# A nanobody against a bacterial nucleotidyltransferase domain, change by change

Our target is a nucleotidyltransferase domain-containing protein from bacteria.

Target sequence: MIKQKYQKELNKLSKQIIENYKPEKIILFGSLANGKIGEDSDIDLLVVKNTKKDYWQRVKDISKAIGNISIDVPKDIINITPKELKHRLSIGDYFVKDIINHGKVIYEKH

Starting nanobody, numbered straight along the chain: EVQLVESGGGLVQAGGSLRLSCVASGIDSDFELAAWYRQPPGNERDWVATILDDMTFYADSVKGRFTVSRDNAKNTLYLQMNSLEPEDTATYYCWDVGLNIWGQGTLVTVSS

A model of the two together, with the target as the first chain:
């Protein structure tokens, strides 16, 4: 029951982002990637897209890509460019390092 | 309870082919969003391929050689591996991403 709900919501969310935002990589992290699915779980995604748009424009584009679909579980979508990702790793950003080391790639465009 | 069981691994000579299967017990898994990972000896688990609906995606190291597919009638996820290289030696795991369920793994050994 609860696992099926998260499965459906993750599939819907991932499909919308891939089809409409067209990122280079999506990484699942947090409790869904590393632990049991519970009532308090979030869908946590790191979305990597090579674009010249700034952070807030990318937030708007992702929101538009998701559109009007209903997502019945909490979600946290973090967006980043490859350049920003490389920079964060180079300065030892713990949060980004943890996602790369313990997160699970669900999508990568060549 | 849903379980994933991989099979089809074994010893194969370089240049050969294998087809891995991942069978889901139970009706909760439809492999709409599923992935293959592999863990080479002494290394971390690496992403290999993902299927989402009718779309497929591949790591650069396997692109053009490996194909992920699904047969919903058999509730089975496949990984067709062609032109195998010794570097492909690993334990291969299937993953139902939405359910966060992993199989036990099947060992593939590619000899030169």
């Amino acid at each position: 029951m609860i696992k099926q709900k998260y499965q459906k919501e993750l599939n819907k969310l991932s499909k919308q982002i891939i089809e409409n935002y067209k990122p280079e990589k999506i990484i699942l992290f947090g409790s869904l990637a590393n632990g049991k699915i519970g009532e308090d779980s979030d869908i946590d995604l790191l979305v990597v897209k090579n674009t010249k748009k700034d952070y807030w424009q990318r937030v708007k584009d992702i929101s538009k890509a998701i559109g009007n679909i209903s997502i019945d579980v909490p979600k946290d979508i973090i967006n980043i460019t490859p350049k920003e990702l490389k920079h964060r790793l180079s300065i030892g950003d713990y949060f980004v390092k943890d996602i790369i080391n313990h997160g699970k790639v669900i999508y990568e465009k060549h | 309870e849903v379980q994933l069981v991989e099979s089809g691994g074994g010893l194969v000579q370089a240049g050969g082919s294998l087809r891995l299967s991942c069978v889901a017990s139970g009706i909760d898994s439809d492999f709409e969003l599923a992935a293959w990972y592999r863990q080479p000896p002494g290394n971390e688990r690496d992403w290999v391929a993902t299927i989402l609906d009718d779309m497929t995606f591949y790591a650069d190291s396997v692109k053009g050689r490996f194909t992920v597919s699904r047969d919903n009638a058999k509730n089975t996820l496949y990984l067709q591996m062609n032109s195998l290289e010794p570097e492909d030696t690993a334990t291969y795991y299937c993953w139902d991403v939405g359910l966060n369920i992993w199989g036990q793994g099947t060992l593939v050994t590619v000899s030169s």

Every structure here, and every rise, fall or tie in affinity, is a computational estimate, not a measurement.

## F57->S and Y58->F

The first variant makes two neighbouring changes in CDR2, F57->S and Y58->F. Predicted affinity is far higher, so both are carried forward.

In the start, the binder's F57 packs against the target's I18 and Y107, while Y58 only grazes E108. Now S57 sits against Y107 and E108, and its side chain hydrogen-bonds to the backbone of E108. The backbone of F58 bonds to H110. The whole binder also shifts, and L33 gains contact with I106. A small hydroxyl probably suits this polar strand end better than a greasy ring, but the two changes arrive together, so we can't divide the credit.

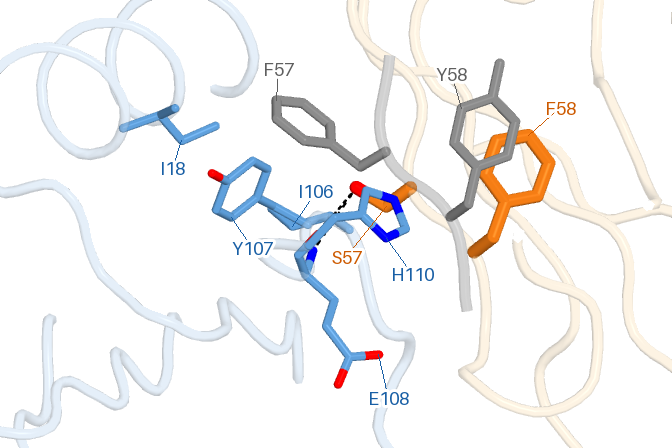
F57->S and Y58->F near target residues I18, I106, Y107, E108 and H110, with the old side chains gray, the new ones orange and the target's residues blue. Throughout, dashed lines are the polar contacts of just the one model drawn; the text counts only contacts that most of the models share.

## T50->R

Next, still in CDR2, comes T50->R. Predicted affinity is far lower, and the working design keeps its threonine.

T50 is a small residue with two jobs: its side chain hydrogen-bonds to the backbone of the target's V105, and it packs on I106. For the arginine variant, the model finds no placement it trusts, so there are no new contacts to read. The likely problem is size: arginine is much bulkier than the threonine that fits here.

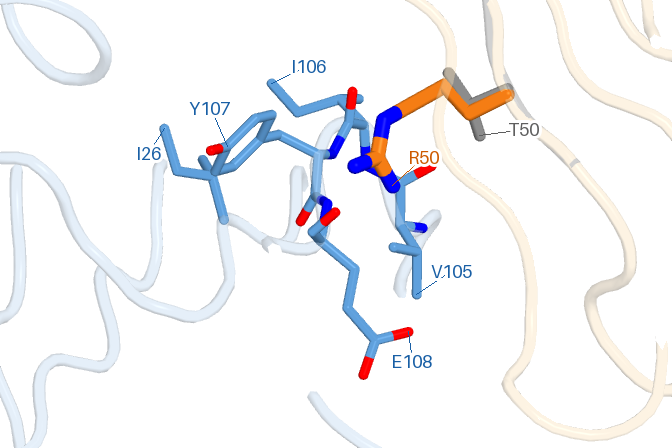
T50->R, with the variant laid onto the earlier design's pose, near target residues I26, V105, I106, Y107 and E108.

## S57->D

Now we return to the new serine and try S57->D. This variant's predicted affinity is far lower, so S57 stays.

S57 touches Y107 and E108 and bonds to the backbone of E108. Aspartate is also small and polar, but it brings a negative charge. Again the model offers no dependable pose. Since E108 is itself negative, repulsion between like charges is a reasonable suspect.

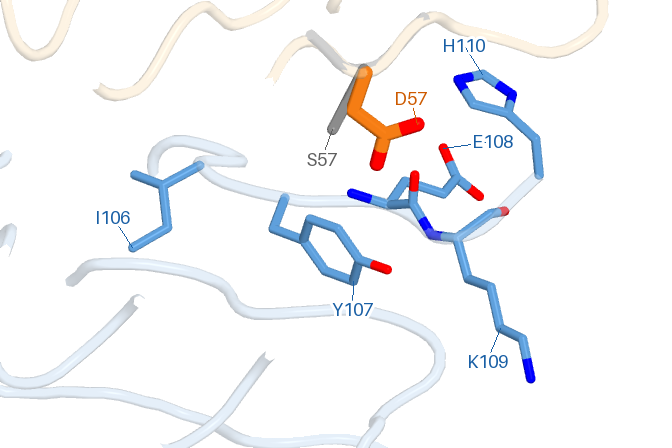
S57->D, with the variant laid onto the earlier design's pose, near target residues I106, Y107, E108, K109 and H110.

## L99->R

We move to CDR3 for L99->R. The prediction is a far lower affinity, and the working design is unchanged.

L99 does little here, just brushing the target's K3. R99 does more: it packs on K3 and hydrogen-bonds to Q7. Elsewhere, though, L33 loses I106 and S57 loses its packing on E108. One plausible cost is that arginine's positive charge now lies against a lysine, which is positive too. More contact at one position does not guarantee a better design.

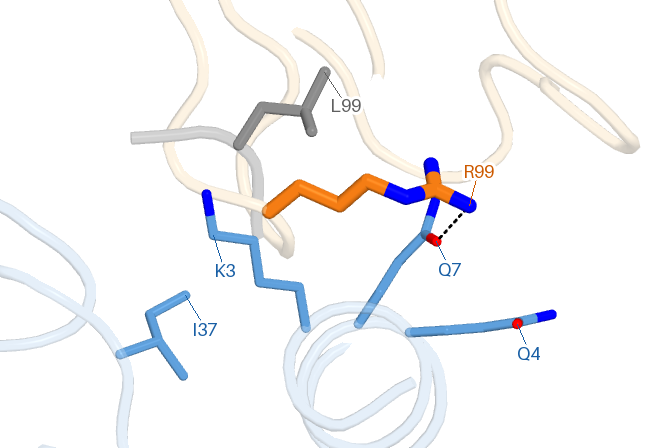
L99->R, with the old binder laid onto the new pose, near target residues K3, Q4, Q7 and I37.

## L33->F

In CDR1, the change is L33->F. Predicted affinity is lower, though not drastically, and leucine remains.

L33 packs on two greasy target residues, L10 and I106. F33 keeps both and adds N11 and S14, so on local contacts alone it looks like a gain. The losses are elsewhere: E32 gives up its hydrogen bond to N11, and S57 its packing on E108. Perhaps the larger ring fits only by disturbing its neighbours.

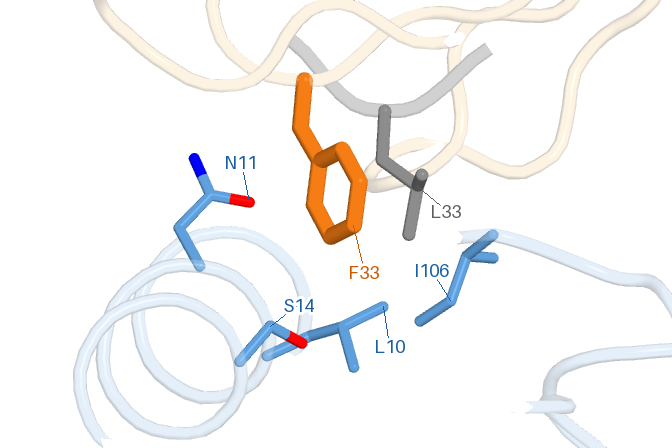
L33->F near target residues L10, N11, S14 and I106.

## D28->H

Also in CDR1, we try D28->H. Here predicted affinity is far lower, and aspartate stays.

This one is puzzling. In the working design, D28 has only a glancing contact with the target's Q4, so there seems little to lose. The model gives no reliable pose for the histidine variant, and the contacts don't explain so large a drop.

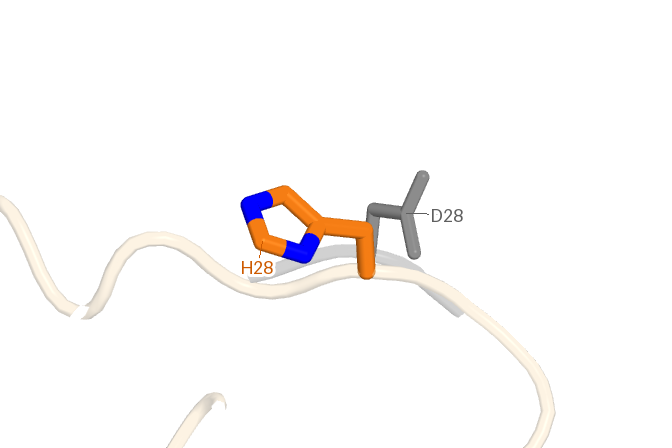
D28->H, with the variant laid onto the earlier design's pose; no target residue is close enough to be drawn.

## T50->F and L99->Y

This variant pairs a CDR2 change, T50->F, with a CDR3 change, L99->Y. Together they leave predicted affinity far lower, and neither is kept.

T50 is the threonine bonded to the backbone of V105 and packed on I106; L99 still barely meets K3. With both aromatic rings in place, no trustworthy pose emerges. Bulk at position 50 may again be the trouble, but this pairing can't show which change does the harm.

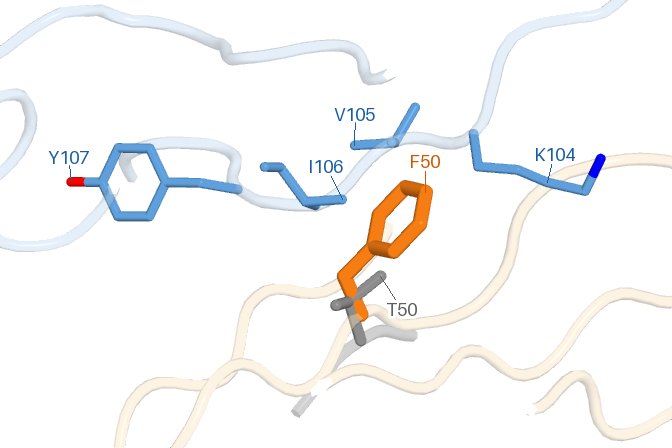
T50->F, with the variant laid onto the earlier design's pose, near target residues K104, V105, I106 and Y107.

## S57->Q and L99->F

Another pair across the same two loops: S57->Q and L99->F. Predicted affinity is far lower once more, and the working design stands.

Glutamine is polar and uncharged like serine, but longer. S57 has its bond to the backbone of E108 to lose, whereas L99 has almost nothing. The model can't place this variant with confidence either. The extra length at 57 may not fit, though the phenylalanine at 99 could equally be to blame.

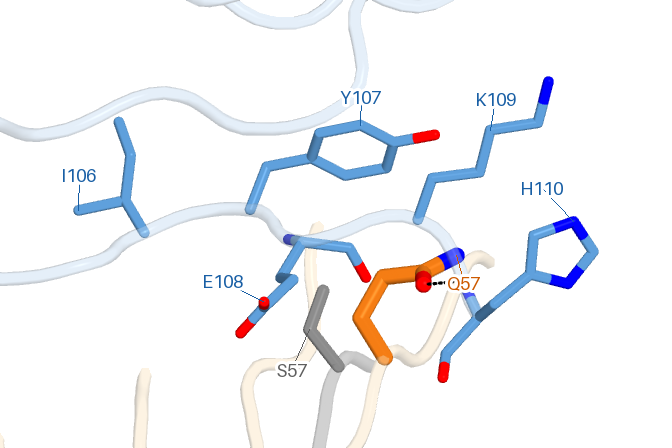
S57->Q near target residues I106, Y107, E108, K109 and H110.

## N100->R

Staying in CDR3, we take N100->R. Predicted affinity is higher, and R100 joins the working design.

N100 uses its side chain to hydrogen-bond to the backbone of the target's N34. R100 reaches a different set of partners: it bonds to the backbone of S31, packs on L32 and forms a salt bridge with D40. W95 loses its packing on L28 along the way. The likeliest benefit is the charge pairing, positive arginine with negative aspartate, which asparagine cannot make.

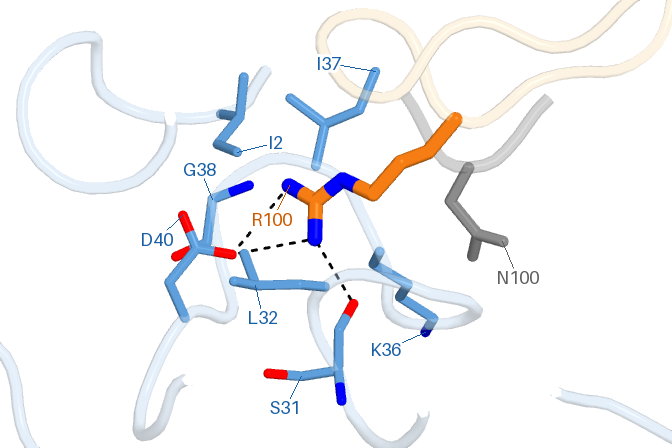
N100->R near target residues I2, S31, L32, K36, I37, G38 and D40.

## L52->V

Back in CDR2, the change is L52->V, a trim from one greasy side chain to a smaller one. It sends predicted affinity far lower, so leucine holds its place.

L52 packs on N11 and K15 of the target. For V52 there is no pose to rely on. Valine is shorter and may not fill the same space, although the size of the drop is more than those two contacts would suggest.

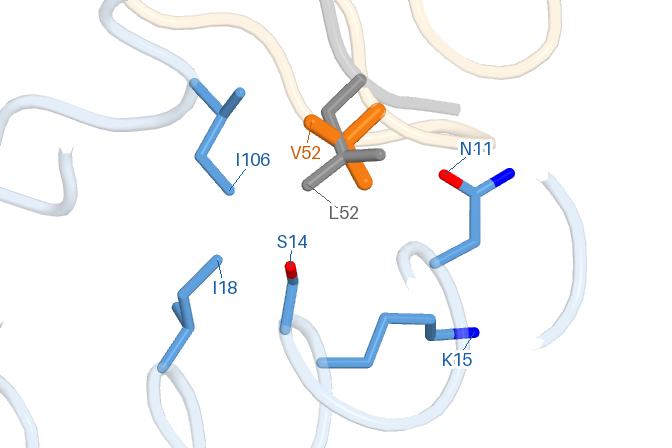
L52->V near target residues N11, S14, K15, I18 and I106.

## L33->F and R100->K

Here L33->F returns, now alongside R100->K. Predicted affinity is lower, and both changes are dropped.

F33 still packs on L10 and I106, and adds L28. K100 keeps the positive charge but only packs on N34, without the arginine's salt bridge to D40. The binder shifts, and new salt bridges appear from D54 to K15 and from D96 to K3, yet they don't rescue the prediction. Losing the D40 pairing may contribute. L33->F also scored lower alone, in an earlier background, so lysine's own effect stays unknown.

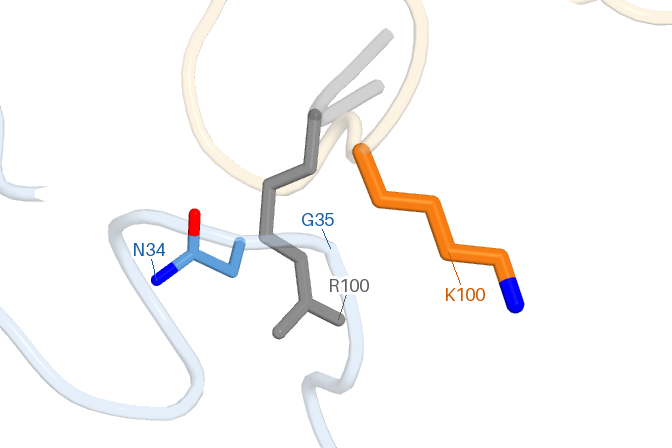
R100->K, with the old binder laid onto the new pose, near target residues N34 and G35.

## T50->Y

T50->Y puts a third large side chain at this position, this time as a single change. Predicted affinity is far lower, and T50 remains.

What is at stake is familiar: the side-chain bond to the backbone of V105 and the packing on I106. Tyrosine has a hydroxyl, as threonine does, yet the model finds no convincing pose. That again points to size, since polarity alone doesn't save the variant.

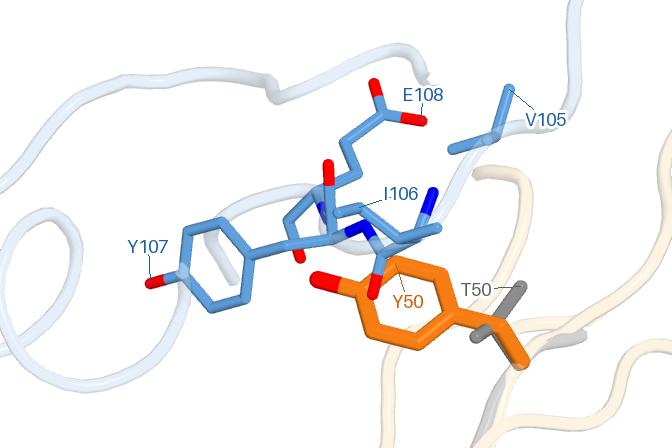
T50->Y, with the variant laid onto the earlier design's pose, near target residues V105, I106, Y107 and E108.

## L99->A

At position 99 we now go small, with L99->A. Predicted affinity is higher, and alanine is carried forward.

L99 has only a faint contact with the target's I37, and A99 is just as marginal beside N34 and G35. Around it, W95 regains L28 and R100 packs on G35, while L52 gives up K15 and R100 gives up L32. Leucine's bulk was earning little here, so trimming it may simply cost nothing and let the neighbours settle.

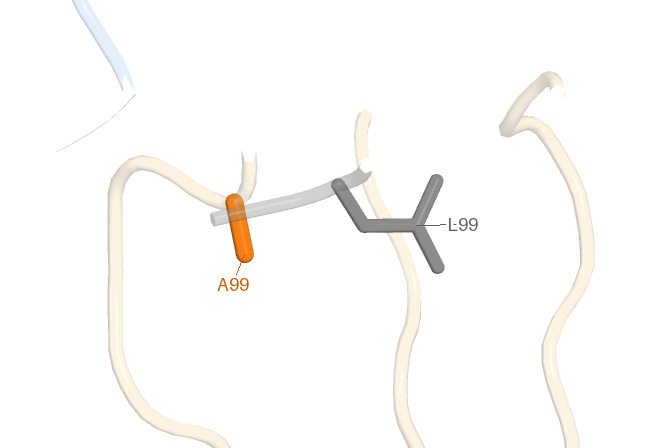
L99->A; no target residue is close enough to be drawn.

## S57->L

We test a greasy side chain at 57 with S57->L. Predicted affinity is far lower, and serine stays.

L57 keeps the packing on Y107 but loses both the contact with E108 and the hydrogen bond to its backbone. Further away, L33 loses I106 and T50 loses its bond to V105. Leucine's side chain cannot hydrogen-bond at all, which probably accounts for part of the fall.

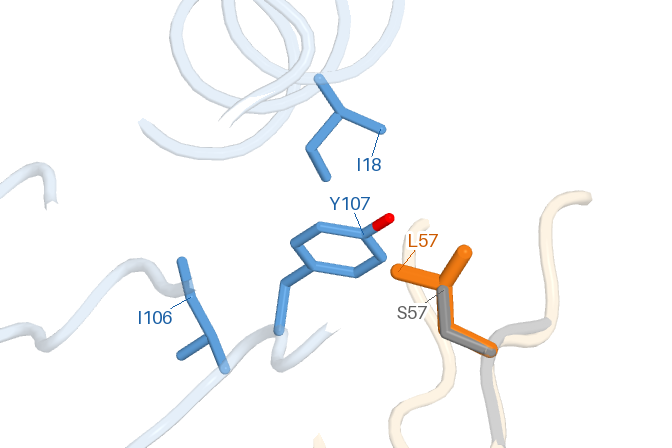
S57->L, with the old binder laid onto the new pose, near target residues I18, I106 and Y107.

## L33->H

In CDR1 we try L33->H. Predicted affinity is far lower, and the working design keeps L33.

The leucine sits against L10 and I106, both greasy. Histidine offers a polar ring instead, and the model can't settle on a pose. The mismatch in polarity is the simplest explanation.

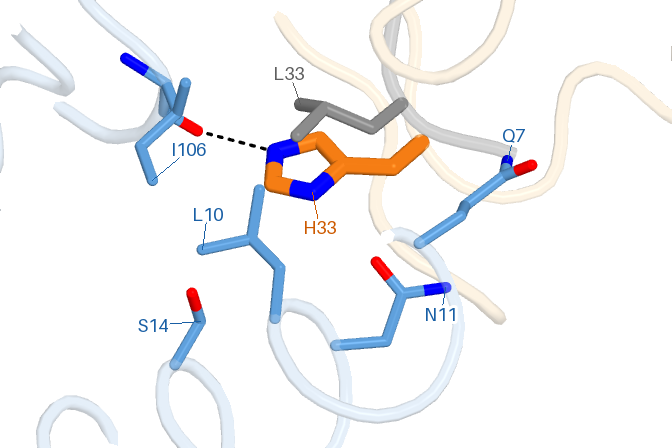
L33->H near target residues Q7, L10, N11, S14 and I106.

## D28->H, in the new background

Finally, D28->H comes back, now with R100 and A99 present. Predicted affinity is essentially unchanged, and the working design keeps aspartate.

D28 now packs on Q4 and hydrogen-bonds to it through its side chain. In the variant, the backbone of H28 bonds to K3 instead, and D53 picks up N11. One polar contact replaces another, which may be why the result is level. Why the same change looked so costly earlier, the contacts don't say.

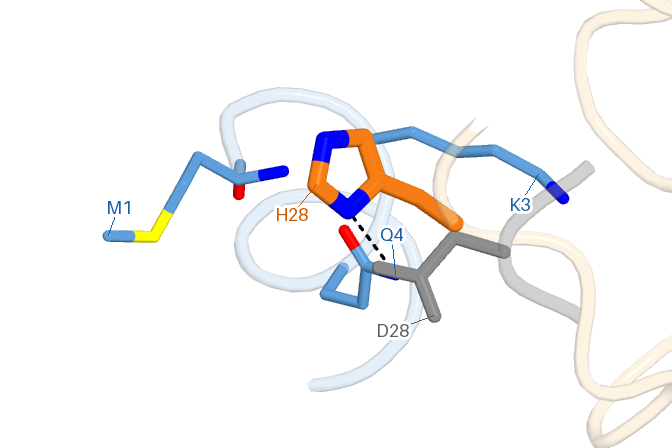
D28->H near target residues M1, K3 and Q4.

## The final design

The best design overall is the starting nanobody with F57->S, Y58->F, N100->R and L99->A. Its predicted affinity is far higher than the start's.

Final sequence: EVQLVESGGGLVQAGGSLRLSCVASGIDSDFELAAWYRQPPGNERDWVATILDDMTSFADSVKGRFTVSRDNAKNTLYLQMNSLEPEDTATYYCWDVGARIWGQGTLVTVSS

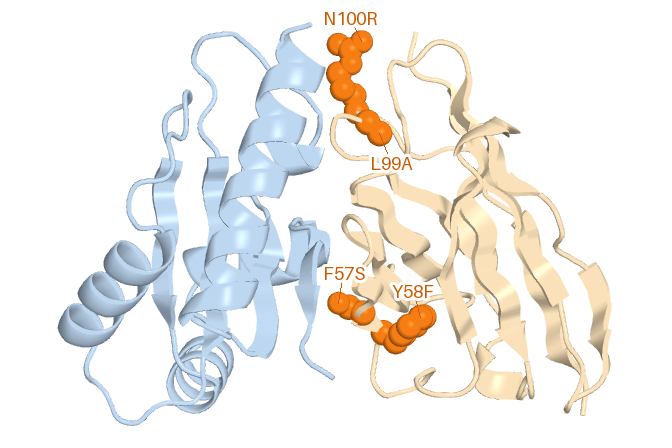
The whole final complex, with the target pale blue, the binder pale orange and the side chains that differ from the start shown as orange spheres.

## What this target wants from a binder

The predictions favor a small, polar, uncharged residue at 57, beside the target's Y107 and E108. Serine does better than aspartate or leucine there; glutamine also fares badly, but only in a pair. At 50, keep threonine, which is compact and can bond to the backbone of V105. Arginine and tyrosine both fail in the predictions, as does phenylalanine in company.

Leucine is favored at 33, against L10 and I106, and at 52, near N11 and K15. Avoid a polar ring at 33, and don't assume a bigger greasy one helps.

In CDR3, arginine is favored over asparagine at 100. Its salt bridge with D40 is absent from the final contacts, where it packs on G35, so the reason is less certain than the preference. At 99, choose small: alanine beats leucine, while arginine, next to K3, does poorly. Position 28 gives no steady lesson, because its one change depends on the background.

Around these, W47 on V105 and E108, D53 in its salt bridge with K15, and W95 on L28 and K104 also help form the final interface. None of them was varied, so their importance is inferred from contacts alone.